The starting design is a 74-residue minibinder against an ERCC4 domain-containing protein from Eubacteriales.

Target: MTIIEDTRQQADKHKIENAQLEKLGVKLLRSKLPVGDYANIKDLSIVIDSKKDLQECVGNICGKEHPRFRRECQLAQEHGIKLIILVEHGWGIKNIDDVALWRNPRIDAFERKIKSMQRKGLPVAGMRPPTSGETLSKAMKTMQEKYGVEFRFCSRGDAGKVIVEILGGD

Starting design: SKKKKLLKLIKKYEKKVDPSDLDGKKNKGYLKKFLKEAGKLLSKEEYERVFSLLKGRPINFFYVQVFIKYVLNQ

Computed backbone of the complex, before any changes:
């Protein structure tokens, strides 16, 4: 099995996934893809874009990286490429509904900061909390409906196995 | 070597091609120029194998260069 790994990523970003893929007997071919991180040479119409965790998803879907991520989704749709977003968060997150139950730890840090500022008499008006799991889950559903992308979930330790399962369809 | 020359040529055109407009007139022009130069470096057999592998797929710079690398690694 030959899987293309996209060359736009820094050399070590996918080190964990690549080691798992090589251990499974996958030949990795480093080449630039139009979208995504991984594709099987036998079917370039399906690509995987790996996200390390839900914080990366927040940045890509709800944050400053959204315009770039949206354009990637649009490009995939325009060219008939099925884009699968593999979220390697783990911790019992198995589907989009589980994301709604995720307590973003940055919200706890934000609440502590607000309380500290209030005790000091500092203004807190206009400060906005980080994205909740509920908001992220709804945004993921909207992305699936609007662009035809599919969110899939696994742990970091299972990433290579899941990549092979998704791309290795006979 | 031929392989080093082809990889260098691929890198040259990777810098020119805009992935956000794969089917655009500018990118099609770069693909045409790339194929002319790559065809001088590939054997007839290698060139035919690349396009055999592309059969039934969109022809753009990214897919062409992927299959060139694949053919060169066999």

The binder lies against the target mainly through helix 4. Its V66, K69 and Y70 cover the target's strand residues I4, L29 and T2, while F62, Y63 and F67 meet the target's loop residues K32, P34, I41 and L44. Binder Q65 hydrogen-bonds to target S31 and the K32 backbone. Elsewhere, binder E14 rests against target K32, binder L22 and D23 reach the target helix bearing L75 and H79, and binder R57 hydrogen-bonds to the backbone of target K42.

All structures and outcomes here are computed rather than measured, so real binding may differ. Each variant is compared with the template, the best design up to that point.

## Variant 1: R57A and Q65K

What happens with R57A in a loop and Q65K in helix 4?

Result: The pair is predicted to be strongly deleterious. The variant cannot be placed reliably, so its contacts are unknown. Alanine cannot make arginine's hydrogen bond to the target K42 backbone, and lysine would bring positive charge near that of target K32. Either could contribute, and the template stands.

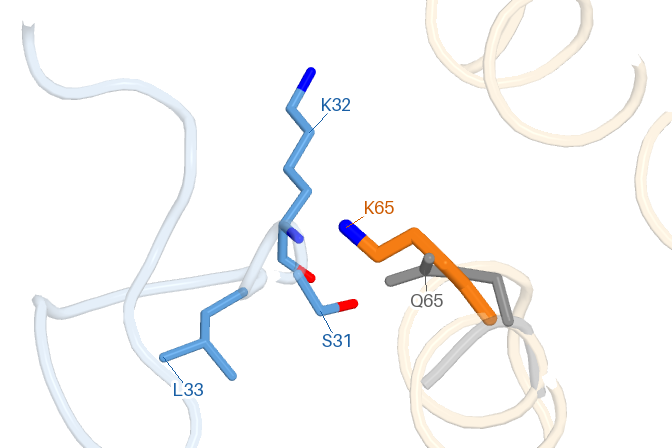
Q65K, laid onto the earlier pose near target S31, K32 and L33, with the old side chain gray, the new one orange and target residues blue. Here and below, any dashes link polar atoms that lie close in one sampled model; some don't hold up in repeat predictions, and the text doesn't count them.

## Variant 2: F67H and Y70E

How does helix 4 take F67H together with Y70E?

Result: These swaps are predicted to be deleterious and are dropped. In the template, F67 covers target I41 and L44, and Y70 lies on target T2 and I41. More polar side chains may suit this largely hydrophobic patch less well, though no dependable pose is available to check.

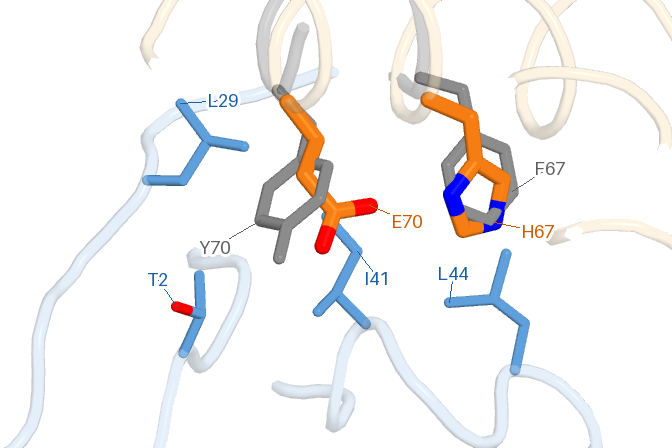
Y70E and F67H with target T2, L29, I41 and L44.

## Variant 3: P19G and Y70D

What follows from P19G in a loop and Y70D in helix 4?

Result: The prediction is deleterious, and the template stays. Binder P19 only grazes target L75, but glycine could loosen its loop, while aspartate removes the ring lying on target T2 and I41. The variant's placement is uncertain, and the two effects cannot be separated.

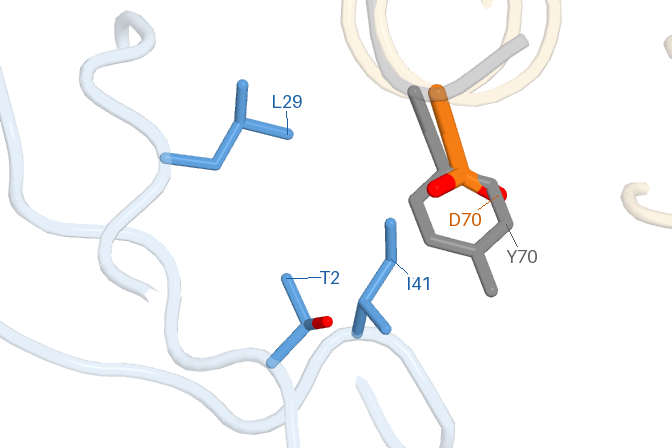
Y70D with target T2, L29 and I41.

## Variant 4: D23N

Does D23N, which takes a charge out of a binder loop, make a difference?

Result: This swap is predicted to be neutral and is not kept. Aspartate hydrogen-bonds to target H79, whereas the similarly sized asparagine only brushes it. That bond seems to contribute little.

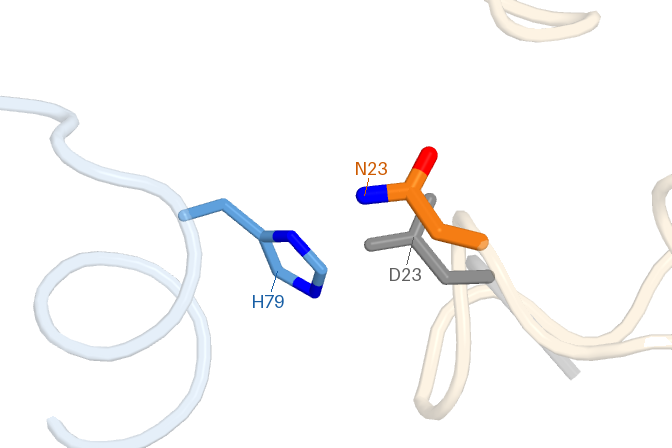
D23N beside target H79.

## Variant 5: Y70D and N73Q

What does Y70D do when paired with N73Q, also in helix 4?

Result: Together they are predicted to be neutral, so the template is unchanged. Binder D70 keeps contact with target I41 but loses T2. Where N73 skims target L29, the longer Q73 hydrogen-bonds to target K27. The new bond may offset the lost ring, or P19G may have been the main burden in variant 3.

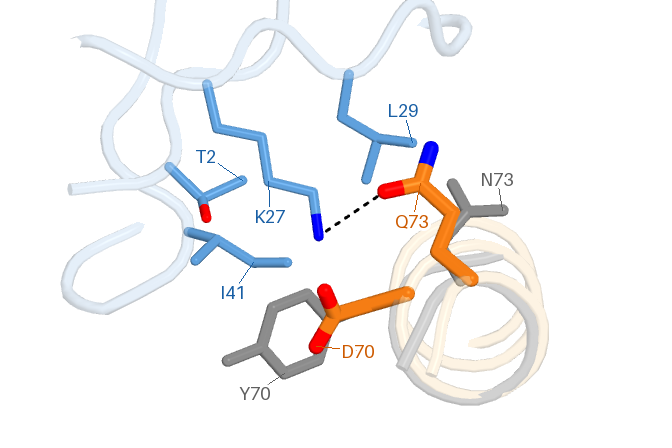
Y70D and N73Q with target T2, K27, L29 and I41.

## Variant 6: F62Q

How does the design respond to F62Q in helix 4?

Result: A neutral effect is predicted, and the swap is set aside. Phenylalanine leans on target K32, while glutamine sits against target P34. Binder E14 gains a salt bridge with target K32, and binder S20 settles onto target L75, but binder D23 loses its bond to target H79. These shifts may roughly cancel.

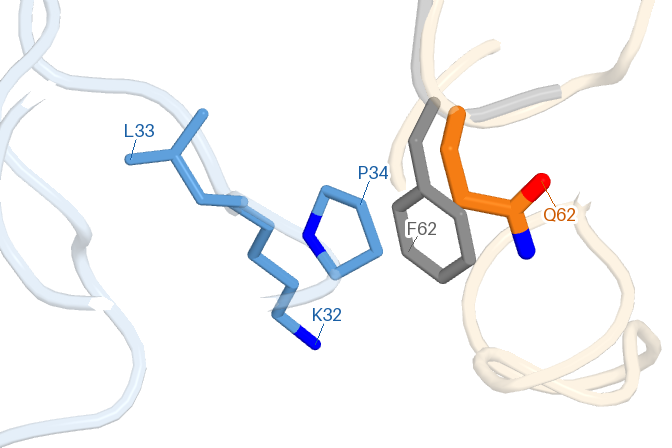
F62Q with target K32, L33 and P34.

## Variant 7: F67L and K69Y

What comes of making F67L and K69Y in helix 4?

Result: The combination is predicted to be deleterious and is discarded. Leucine preserves the hydrophobic character facing target I41 and L44, while tyrosine puts a bulky ring where a flexible lysine lies along target L29. Crowding is possible, but without a trustworthy pose the cause stays open.

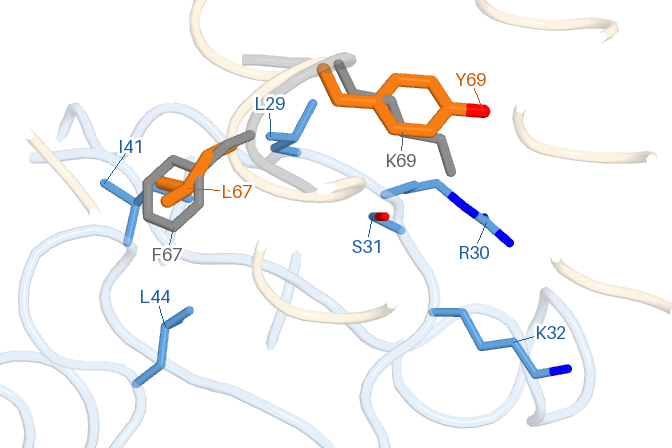
K69Y and F67L with target L29, R30, S31, K32, I41 and L44.

## Variant 8: R49E and V66I

What is the effect of R49E in helix 3 with V66I in helix 4?

Result: This variant is predicted to be strongly beneficial and becomes the template. Binder V66 contacts target I4, and isoleucine, one carbon larger, also reaches target I41, plausibly filling a hydrophobic gap. Binder position 49 makes no lasting target contact before or after. Its charge reversal could still help the fold or the approach to a lysine-rich surface, so neither swap gets sole credit.

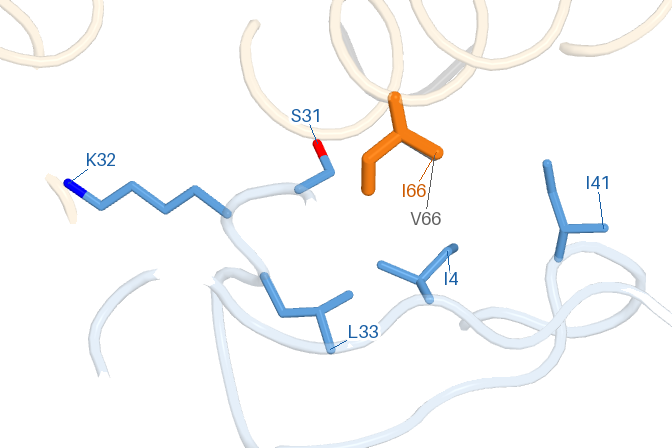
V66I with target I4, S31, K32, L33 and I41.

## Variant 9: E14W and R57Q

How do E14W in helix 1 and the loop swap R57Q fare?

Result: They are predicted to be deleterious, and neither is kept. Tryptophan still lies against target K32 but lacks glutamate's complementary charge. Binder R57 hydrogen-bonds to the backbone of target I41 and K42, whereas Q57 bonds to that of L44. Binder F62 and K69 also lose contact with target K32 and L29, respectively, which suggests that helix 4 sits less snugly.

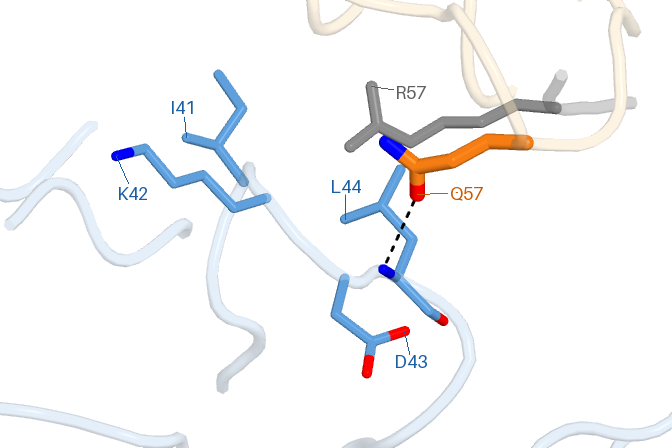
R57Q with target I41, K42, D43 and L44.

## Variant 10: D23H

What about D23H on its own?

Result: Histidine here is predicted to be deleterious, so aspartate stays. In this template D23 makes only glancing contact with target H79, and so does H23. The contacts do not explain the loss. Since asparagine was tolerated earlier, ring bulk may matter more than the missing charge.

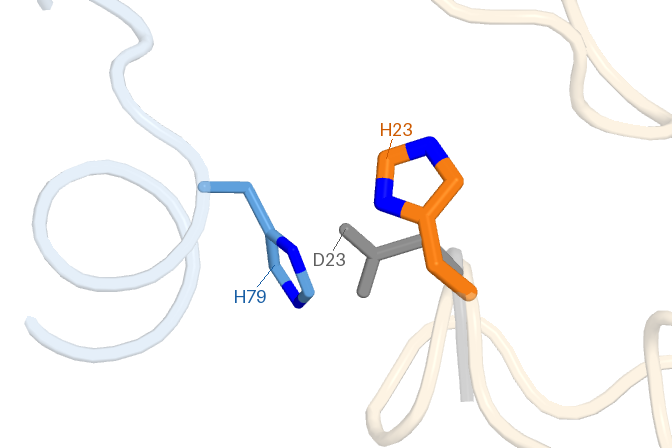
D23H beside target H79.

## Variant 11: Q65S

What does shortening a helix 4 side chain with Q65S do?

Result: The swap is predicted to be beneficial and joins the template. Glutamine hydrogen-bonds to target S31 and the K32 backbone, while serine merely grazes S31. The design improves despite giving up those bonds. Perhaps a small, uncharged side chain lets the helix settle more comfortably against the target strand.

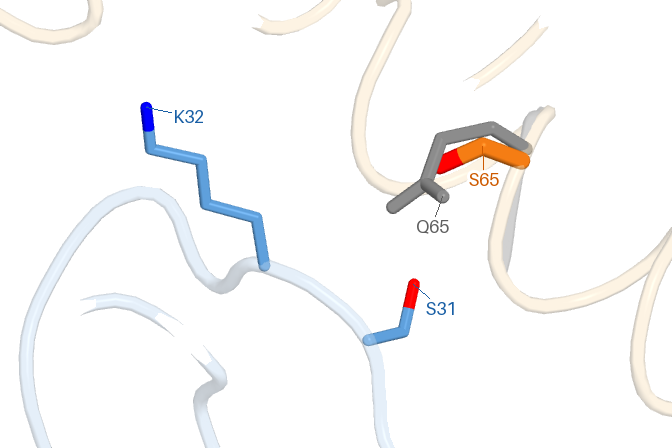
Q65S with target S31 and K32.

## Variant 12: P19L and I66Y

How does the binder take P19L in a loop and I66Y in helix 4?

Result: The predicted effect is deleterious, and the template holds. Binder Y66 keeps target I4 and I41, adds S31, L33 and L44, and hydrogen-bonds to the K32 backbone. Binder L19 meets target K32, whereas proline skims P34 and L75. Binder E14 and L22 gain hydrogen bonds, but R57 loses its bond to target I41, F62 leaves target K32, and Y63 leaves target P34. The larger residues may win their contacts by displacing others.

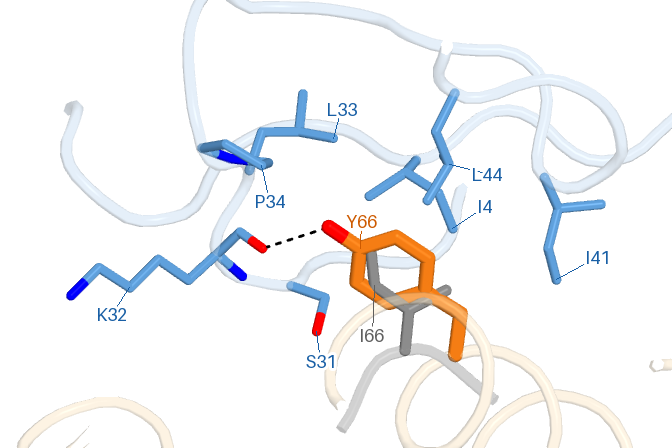
I66Y with target I4, S31, K32, L33, P34, I41 and L44.

## Variant 13: F62L and F67E

What happens when F62L and F67E replace two rings in helix 4?

Result: This pair is predicted to be neutral and is not adopted. Binder L62 covers target K32 and P34 as phenylalanine does. Binder E67 retains target I41, presumably through its carbon stem, but loses L44. Neither ring appears indispensable in this template.

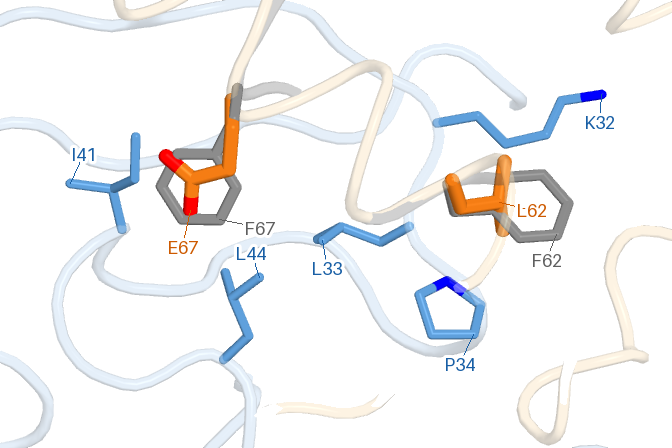
F62L and F67E with target K32, L33, P34, I41 and L44.

## Variant 14: E14Q and S65D

What if E14Q removes a negative charge from helix 1 while S65D adds one to helix 4?

Result: The exchange is predicted to be deleterious and is left behind. Binder Q14 has only slight contact with target K32, where glutamate rests firmly. Binder D65 hydrogen-bonds to target S31, yet binder K69 loses its contact with S31 and its bond to the target R30 backbone. Binder R57 also loses its bond to target I41. The added bond may come at the expense of the surrounding fit.

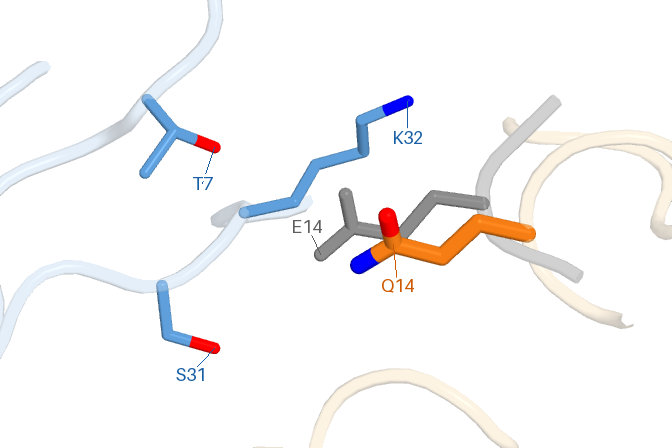
E14Q with target T7, S31 and K32.

## Variant 15: S20D and R57Y

What do the loop swaps S20D and R57Y bring?

Result: They are predicted to be beneficial, and both enter the template. Where S20 just brushes target L75, D20 rests against it and forms a salt bridge with target R71. Binder Y57 trades arginine's bond to the target I41 backbone for one to the L44 backbone, and also lies against L44. Binder I66 loses contact with target I41. The charge pairing, the ring's hydrophobic contact or both could explain the gain.

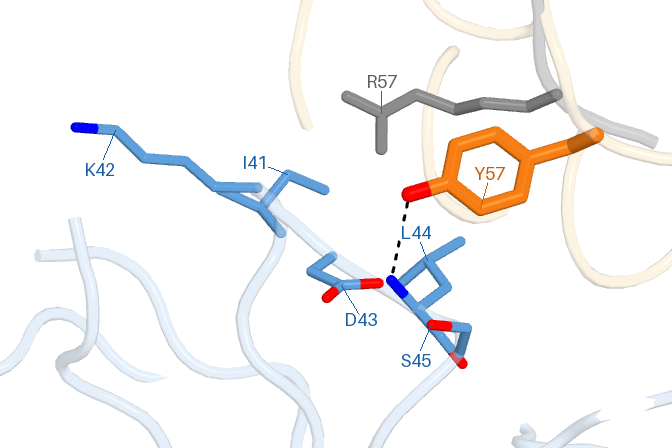
R57Y with target I41, K42, D43, L44 and S45.

## Variant 16: D21H and F67M

How do D21H in a loop and F67M in helix 4 compare with the template?

Result: The outcome is predicted to be neutral, and the template remains. Binder position 21 has no stable target contact either way, and methionine covers target I41 and L44 much as phenylalanine does. Binder D20 and Y57 gain hydrogen bonds involving target R71 and K42, respectively, while binder D20 and D23 slip away from target L75 and H79. Gains and losses seem to balance.

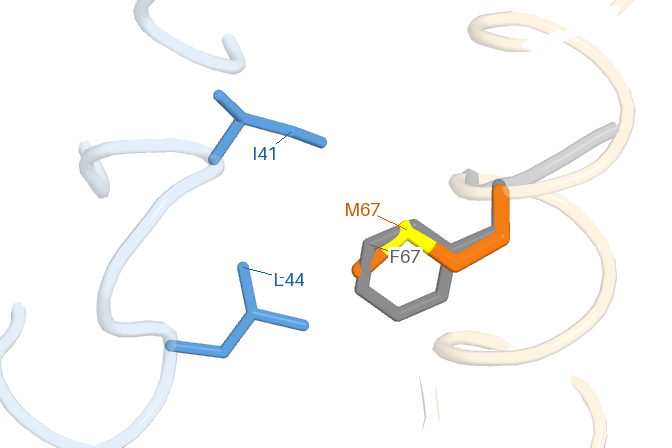
F67M with target I41 and L44.

## What the target wants

The best design is variant 15, carrying S20D, R49E, R57Y, Q65S and V66I. It is predicted to be far better than the start, and its interface is modelled with confidence.

Final design: SKKKKLLKLIKKYEKKVDPDDLDGKKNKGYLKKFLKEAGKLLSKEEYEEVFSLLKGYPINFFYVSIFIKYVLNQ

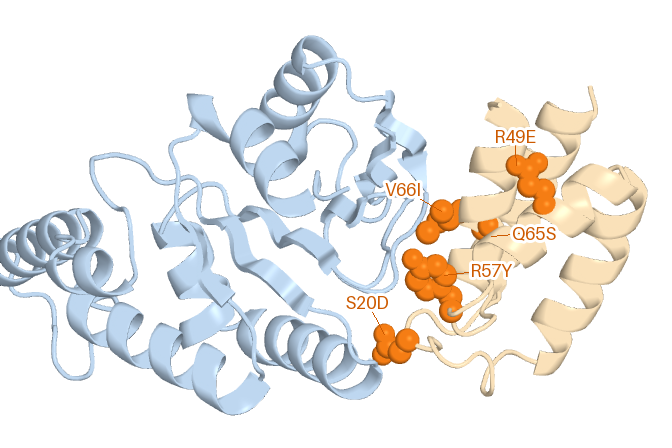
The final complex, with the target pale blue, the binder pale orange and the side chains that differ from the start as orange spheres.

The predictions favor a largely hydrophobic helix 4 face over target I4, P34, I41 and L44, with isoleucine at binder position 66 and a small, uncharged serine at 65. Binder Y63 and L22, never varied, flank target P34. Binder K69 lies along target L29 and hydrogen-bonds to R30 and S31. Binder positions 62, 67 and 70 keep their rings, though each accepts a nonaromatic residue in some setting.

Around this core, the predictions favor acidic binder residues near the target's positive charges, D20 by R71 and E14 by K32, and a tyrosine at 57 that offers target L44 both a ring and a hydrogen bond. Binder E49 accompanies the largest gain, with no clear role.

They disfavor histidine at binder position 23 and, on the weaker evidence of paired swaps, charge at 65, tyrosine at 66 or 69, and replacing E14 or P19. On this surface, an extra contact appears worthwhile only when the surrounding fit survives it.